The target was a flavin reductase like domain-containing protein from Mycobacteriales.

Target sequence: MNLVDTSDLEGALRRVYGQIPSGVLALGASVSGQLVGMAVSSFSTVSLDPPLLAVNIRNESTTWPHLAKSERIGISLLAHHQGEAGRQLSGPDLGTRFTNIEHVVDNSGAVFLTDALLWMDATHYDSLEAGDHTIHLLRLERTAEAEIGSPLVFHRSRFTVVVEE

Starting minibinder: MVKLNLDKPLTDDQAYEIYEELGIDGSDFDQLYRFIELEAKEQGRKPNEILYEYLKEHGVPVEAIR

The predicted pose of the binder on its target:
């Protein structure tokens, strides 16, 4: 084990963070009749009571301010086959991010991807500035789970090899 | 004209140029590139080969270099 000061890692910190496996959330809402969405892989469950989930959003995000205008934000945990949908939600032309992606617009304005593994909707609870990001705590209001499926996982852009013991 | 090295990792300056040309922010690009890396691994290709194709598809003037 050879510890290196983070101050000595100029440019390498993203690679170090990539060692930590993560799922991917699609966040979506209908705001003034327009679909707004983004993909997020920096998130964590926080609290059971109240039920809280944190998403970590870069302060320069131009999508998050529009998404945050909605009272309800739809959250979809991407299944393993939804890589292309997640890529599209990160792409150009904000008005076409949902094109050809199966989704549901709930009466609350939350938007869900129908082929996902887990669905939640949320309201804003609190936020905390955290360097070049803001931690947004979201209160989970409703949940639903798919009967079967496995999540899309990022881990150094590699398949995780499952060793059966 | 974006000059994209197919064999080397992107620098921060190169990433900035790319996402400005795409009309997205750095947060979106970081997420997009993670998906490109995953696709590259699945196909046995280098990530920047897929990024090159993506940029051409979206009308970004790009030249591949090595």
């Amino acid at each position: 084990m050879n510890l290196v000061d983070t101050s000595d890692l100029e440019g390498a910190l993203r690679r170090v963070y990539g060692q930590i496996p993560s799922g991917v959330l699609a966040l979506g809402a209908s705001v003034s009749g327009q679909l707004v969405g983004m993909a997020v892989s920096s998130f964590s469950t926080v609290s059971l009571d109240p039920p809280l989930l944190a998403v970590n959003i870069r302060n320069e995000s131009t999508t998050w301010p529009h998404l945050a205008k909605s009272e309800r934000i739809g959250i979809s945990l991407l299944a393993h086959h939804q890589g292309e949908a997640g890529r599209q939600l990160s792409g150009p032309d904000l008005g076409t991010r949902f094109t050809n992606i199966e989704h549901v617009v709930d009466n609350s304005g939350a938007v869900f991807l129908t082929d996902a593994l887990l669905w939640m909707d949320a309201t804003h609870y609190d936020s905390l500035e955290a360097g070049d990001h803001t931690i947004h705590l979201l209160r989970l209001e409703r949940t639903a789970e798919a009967e079967i499926g496995s999540p899309l996982v990022f881990h150094r852009s590699r398949f995780t090899v499952v060793v059966e013991e | 004209m974006v000059k994209l090295n197919l064999d080397k990792p992107l620098t921060d300056d190169q990433a900035y140029e790319i996402y400005e040309e795409l009309g997205i922010d750095g947060s979106d690009f970081d997420q997009l590139y993670r998906f490109i890396e995953l696709e590259a691994k699945e196909q046995g290709r280098k990530p920047n080969e897929i990024l090159y194709e993506y940029l051409k598809e979206h009308g970004v003037p790009v030249e591949a270099i090595r």

All structures and binding effects described here were computed, and only experiments could confirm them.

## Variant 1: Y19W

Y19W, in the binder's first helix, was computed to be neutral. Tyrosine had only grazed target E60, and tryptophan merely grazed target R58, so the larger ring added little. The starting design remained the running best.

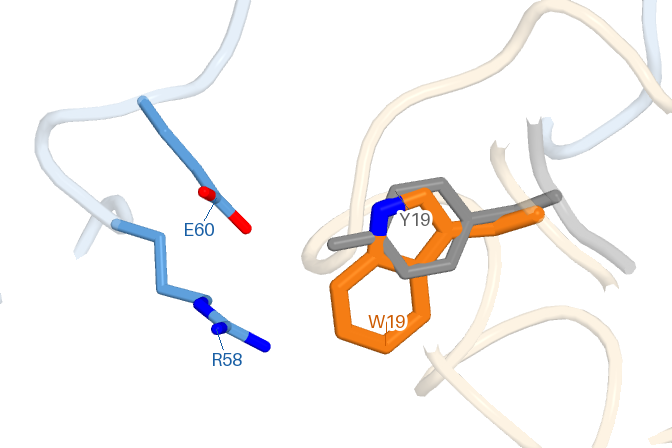
Y19W is shown near target R58 and E60, with the old side chain gray, the new one orange and target residues blue. Here and below, any dashes link polar atoms that lie close in one sampled model; the text follows the consensus of the predictions, so the two can differ.

## Variant 2: G26R

G26R, in the second helix, left the prediction essentially unchanged and was not kept. Glycine had scarcely reached target R58 and E60. Arginine rested against R58 but brought its positive charge near target R14, so repulsion may have offset the added packing.

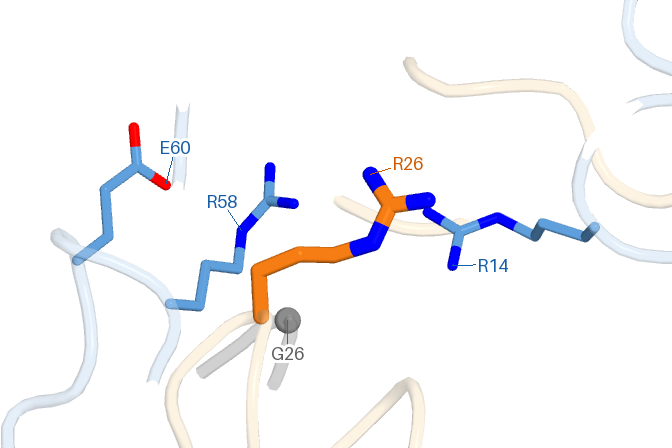
G26R is shown with target R14, R58 and E60.

## Variant 3: D25S/L32D

D25S/L32D was disfavored by the calculation and discarded. Binder D25, in a loop, had touched target S61 and hydrogen-bonded to T62, while binder L32, in the second helix, had lain against target R87. The variant could not be placed reliably, leaving its contacts and each substitution's role unknown.

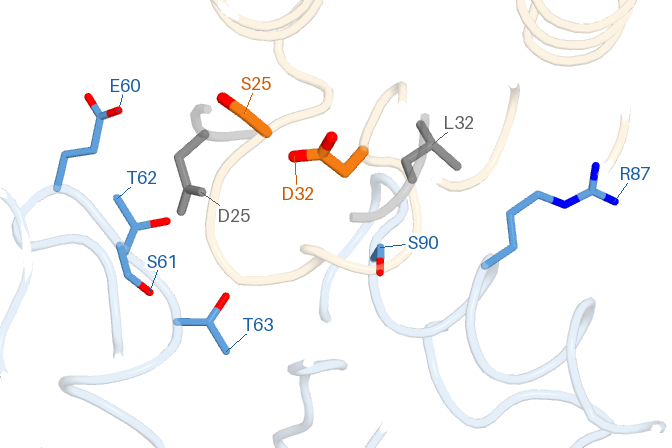
D25S/L32D is overlaid on the earlier design's pose, near target S61, T62 and R87.

## Variant 4: S27Q

S27Q, in the second helix, was predicted to stabilize the complex greatly. Serine had contacted only target R58. Glutamine reached M38, I57 and S61 as well and hydrogen-bonded to the R58 backbone. Its greater length probably filled unused space while delivering an amide to the target's main chain. This variant became the running best.

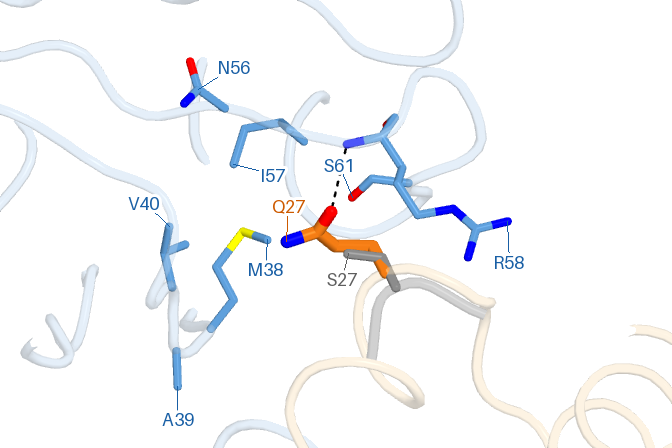
S27Q is shown among target M38, I57, R58 and S61.

## Variant 5: G26R/R34K

With G26R/R34K, both in the second helix, the modelled interface improved, and the pair was carried forward. Binder K34 preserved arginine's hydrogen bond to target S41 and its packing against F154. Binder R26 again met target R58 near R14, while binder D30 lost its salt bridge to R58. These contacts did not explain the gain. The earlier neutrality of G26R pointed toward R34K, but lysine was never tested alone.

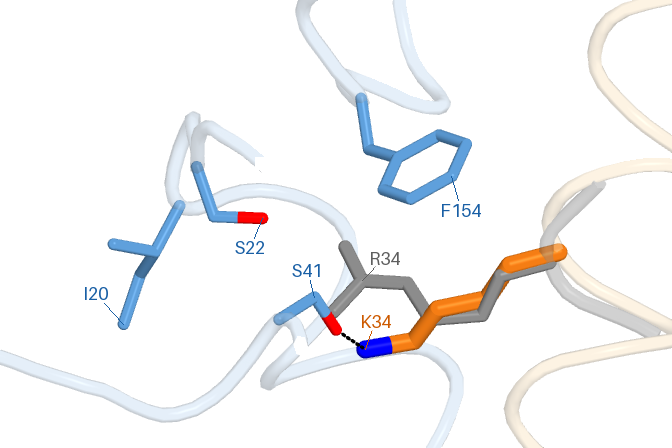
R34K is shown beside target S41 and F154.

## Variant 6: K41E

K41E, late in the second helix, was expected neither to help nor to hurt and was set aside. Both side chains only brushed target H155, which probably explained why reversing the charge mattered so little.

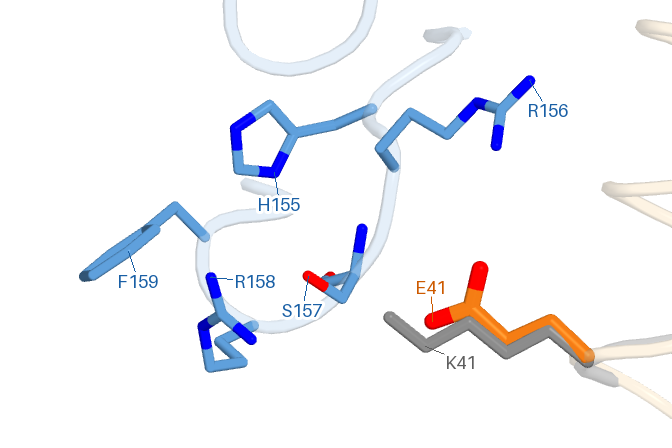
K41E is shown alongside target H155 through F159.

## Variant 7: Q27W/K41M

Q27W/K41M was computed to be highly unfavorable and was dropped. No dependable binding arrangement emerged. Since binder position 41 had tolerated a charge reversal, tryptophan was the likelier cause: it removed the amide that bonded to the target R58 backbone and may have been too bulky for the site.

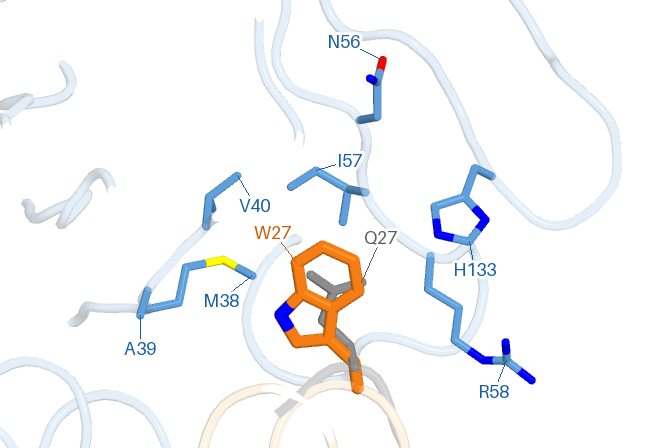
Q27W is shown among target M38, I57, R58 and H133.

## Variant 8: Q31F/E39T

The modelled interface deteriorated sharply with Q31F/E39T, both in the second helix, and the running best stood. Binder Q31 had hydrogen-bonded to the side chain and backbone of target S41. Phenylalanine lost those bonds, although it packed against target V24, A39, G86, S90 and F154. Threonine gave up the salt bridge from binder E39 to target R87, and contacts shifted at binder Q27, F35 and L38. The rigid ring, the lost charge or both could have been responsible.

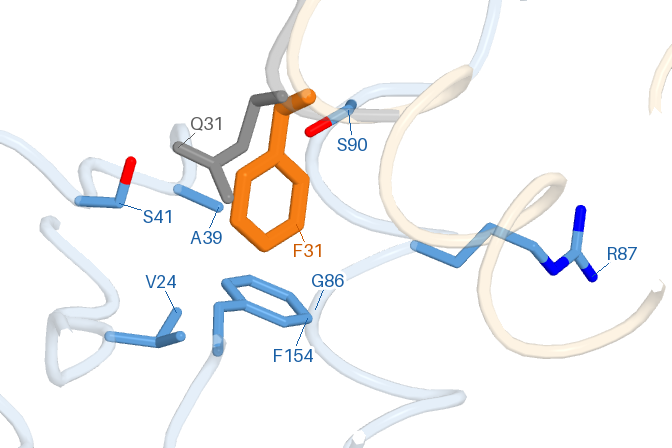
Q31F is shown with target V24, A39, S41, S90 and F154.

## Variant 9: Q27E/K34L

Q27E/K34L was strongly disfavored by the calculation and was not retained. Binder E27 still touched target M38 and R58 but lost I57, S61 and the backbone hydrogen bond, plausibly because a carboxylate cannot donate one as an amide can. Binder L34 kept target F154 but could not bond to S41. Binder D25 and D28 also lost contacts with target S61 and T63, respectively.

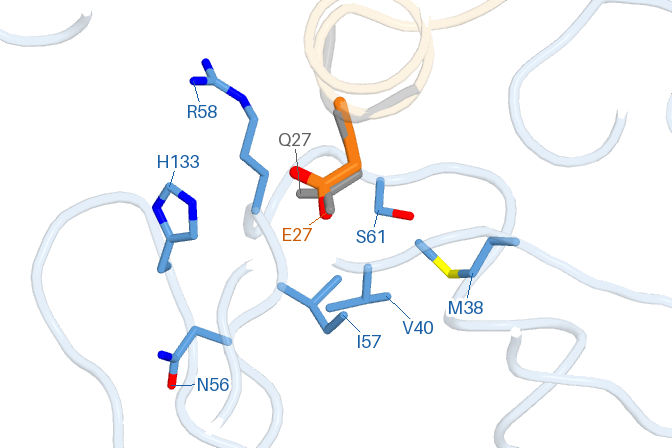
Q27E is shown near target M38, I57, R58 and S61.

## Variant 10: E37Q/K41E

E37Q/K41E made no appreciable difference to the prediction, and neither substitution was kept. In the second helix, Q37 gave up glutamate's salt bridge to target R156, while binder E41 gained packing and a backbone hydrogen bond at target R158. Binder I24 also left target G91. The gains and losses may have balanced.

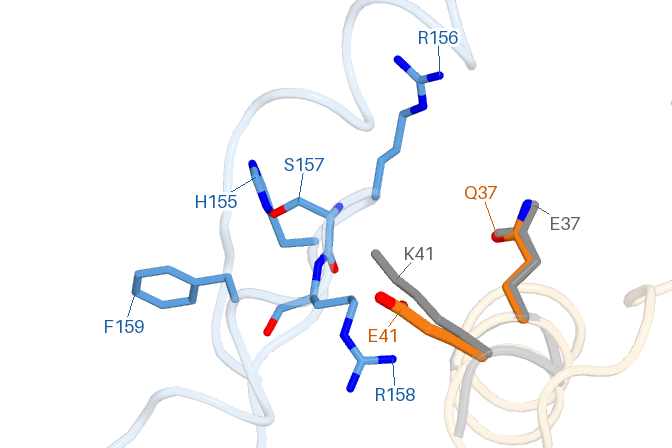
E37Q/K41E is shown alongside target H155 through F159.

## Variant 11: K34N

K34N was predicted to destabilize the complex and was rejected. Asparagine retained contact with target F154 but, although polar, was apparently too short to bond to S41. Binder Q31 also lost its bond to the target S41 backbone and its contact with S90, and the salt bridge between binder D12 and target R14 disappeared.

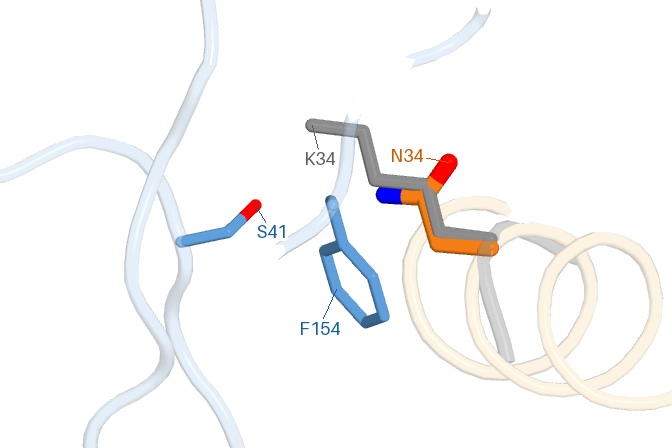
K34N is shown with target S41 and F154.

## Variant 12: Q31V/K34W

Q31V/K34W was expected to hurt severely and was abandoned. It replaced both binder side chains that had hydrogen-bonded to target S41, one with a short, branched group and the other with a large ring. The resulting placement was too uncertain to reveal new contacts.

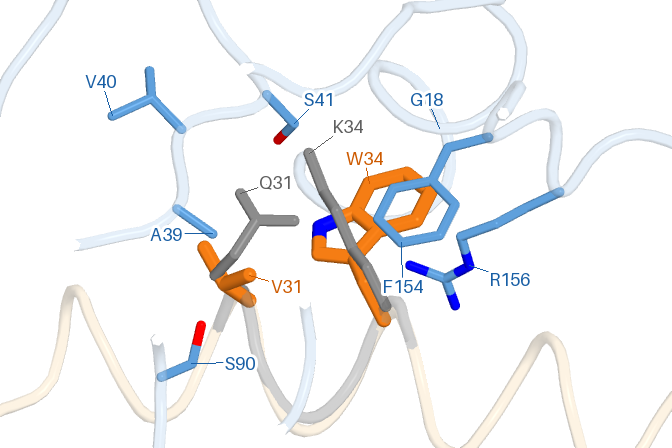
Q31V/K34W is shown near target A39, V40, S41 and F154.

## Variant 13: Y19M/Q31M

Y19M/Q31M was favored by the calculation and became the running best. Binder position 19 had no persistent target contact before or after. Binder M31 gave up glutamine's hydrogen bonds and its contact with target S90, settling against A39, V40, S41 and F154, while binder I24 lost target G91. A flexible, nonpolar chain may have suited this largely hydrophobic patch, although an indirect contribution from Y19M could not be excluded.

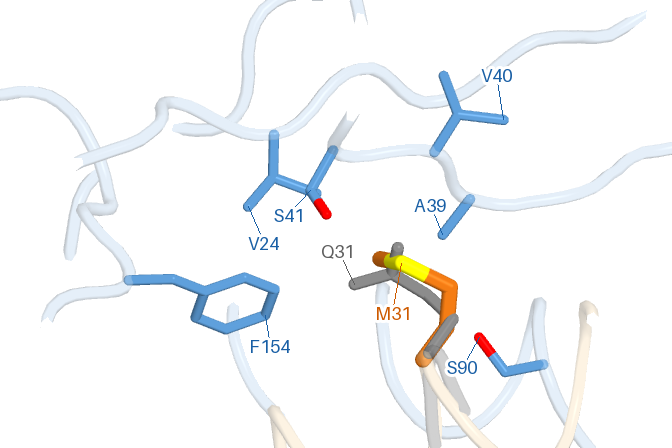
Q31M is shown among target A39, V40, S41 and F154.

## Variant 14: K34W

K34W alone was computed to be unfavorable, so lysine stayed. Like leucine and asparagine, tryptophan maintained contact with target F154 without bonding to S41, suggesting that packing alone was insufficient here. Binder D12 also lost its salt bridge to target R14, and binder F35 lost contact with target L78.

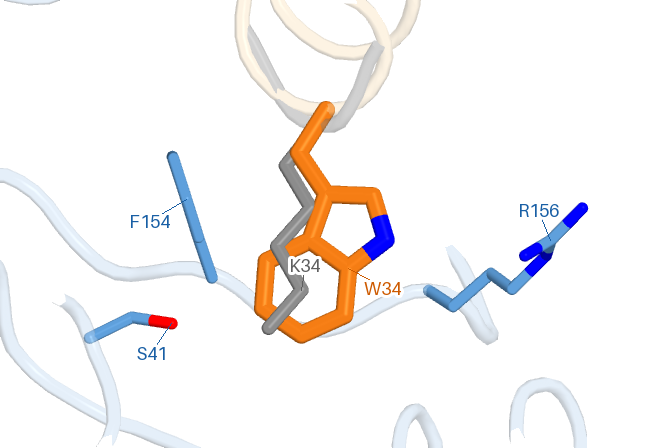
K34W is shown beside target S41, F154 and R156.

## Variant 15: Y54V

Y54V, in the third helix, was predicted to have little effect and was not adopted. Tyrosine had leaned on target R87, which the smaller valine hardly reached, and binder D12 lost its salt bridge to target R14. Neither contact therefore appeared essential.

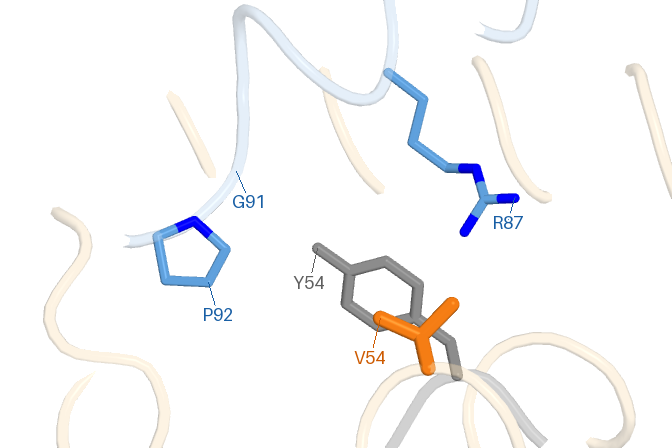
Y54V is shown with target R87, G91 and P92.

## Variant 16: D25V/D30T

With D25V/D30T, the modelled interface deteriorated greatly, and the pair was discarded. Binder V25 only skimmed target E60, S61 and T62, without aspartate's hydrogen bonds to T62. In the second helix, T30 lost the salt bridge to target R14. Other contacts rearranged, including the loss of binder L38 packing against target F154. The aspartates probably suited these polar and basic partners, but their contributions were not separated.

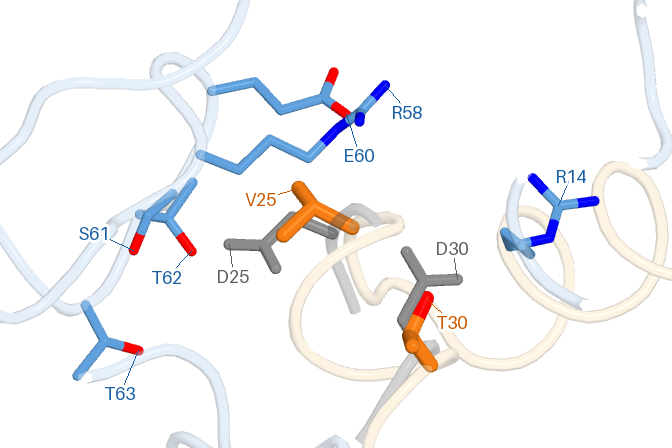
D25V/D30T is shown near target R14, E60, S61 and T62.

## The final design

The overall best was variant 13, which carried Y19M/G26R/S27Q/Q31M/R34K. It was strongly favored by the calculation over the starting design, and its interface was modelled with confidence.

Final sequence: MVKLNLDKPLTDDQAYEIMEELGIDRQDFDMLYKFIELEAKEQGRKPNEILYEYLKEHGVPVEAIR

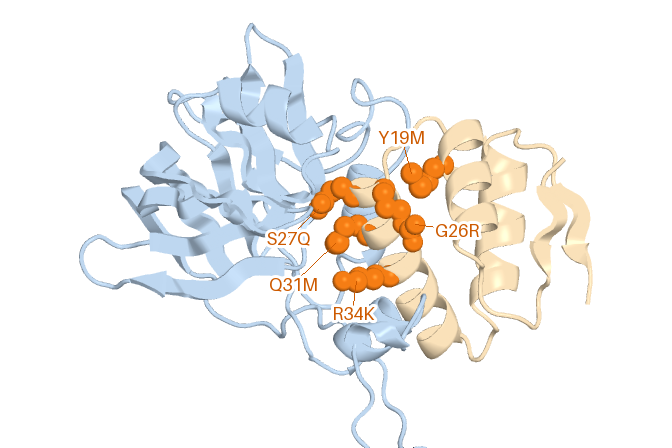
The final complex is shown with the target pale blue, the binder pale orange and the side chains that differ from the start as orange spheres.

The predictions favored an interface carried mainly by the binder's second helix. The clearest preference was for glutamine at position 27, long enough to pack among target M38, I57 and S61 and able to bond to the R58 backbone. Binder position 31 accommodated flexible methionine or glutamine against target A39, V40 and S41. Position 34 called for a long hydrogen-bond donor, lysine or arginine, that could lie against target F154 and reach S41.

Around these, the best design retained hydrophobic F35 and L38 against target F154, although neither was varied. It also kept acidic D25, D30 and E39 opposite target T62, R14 and R87, respectively, each replaced only within a disfavored pair. Binder positions 19, 26, 37, 41 and 54 appeared more tolerant.

The predictions argued against short or nonpolar side chains at binder position 34. Less directly, because the evidence came from paired substitutions, they also argued against tryptophan or glutamate at 27, phenylalanine or valine at 31, and aspartate at 32.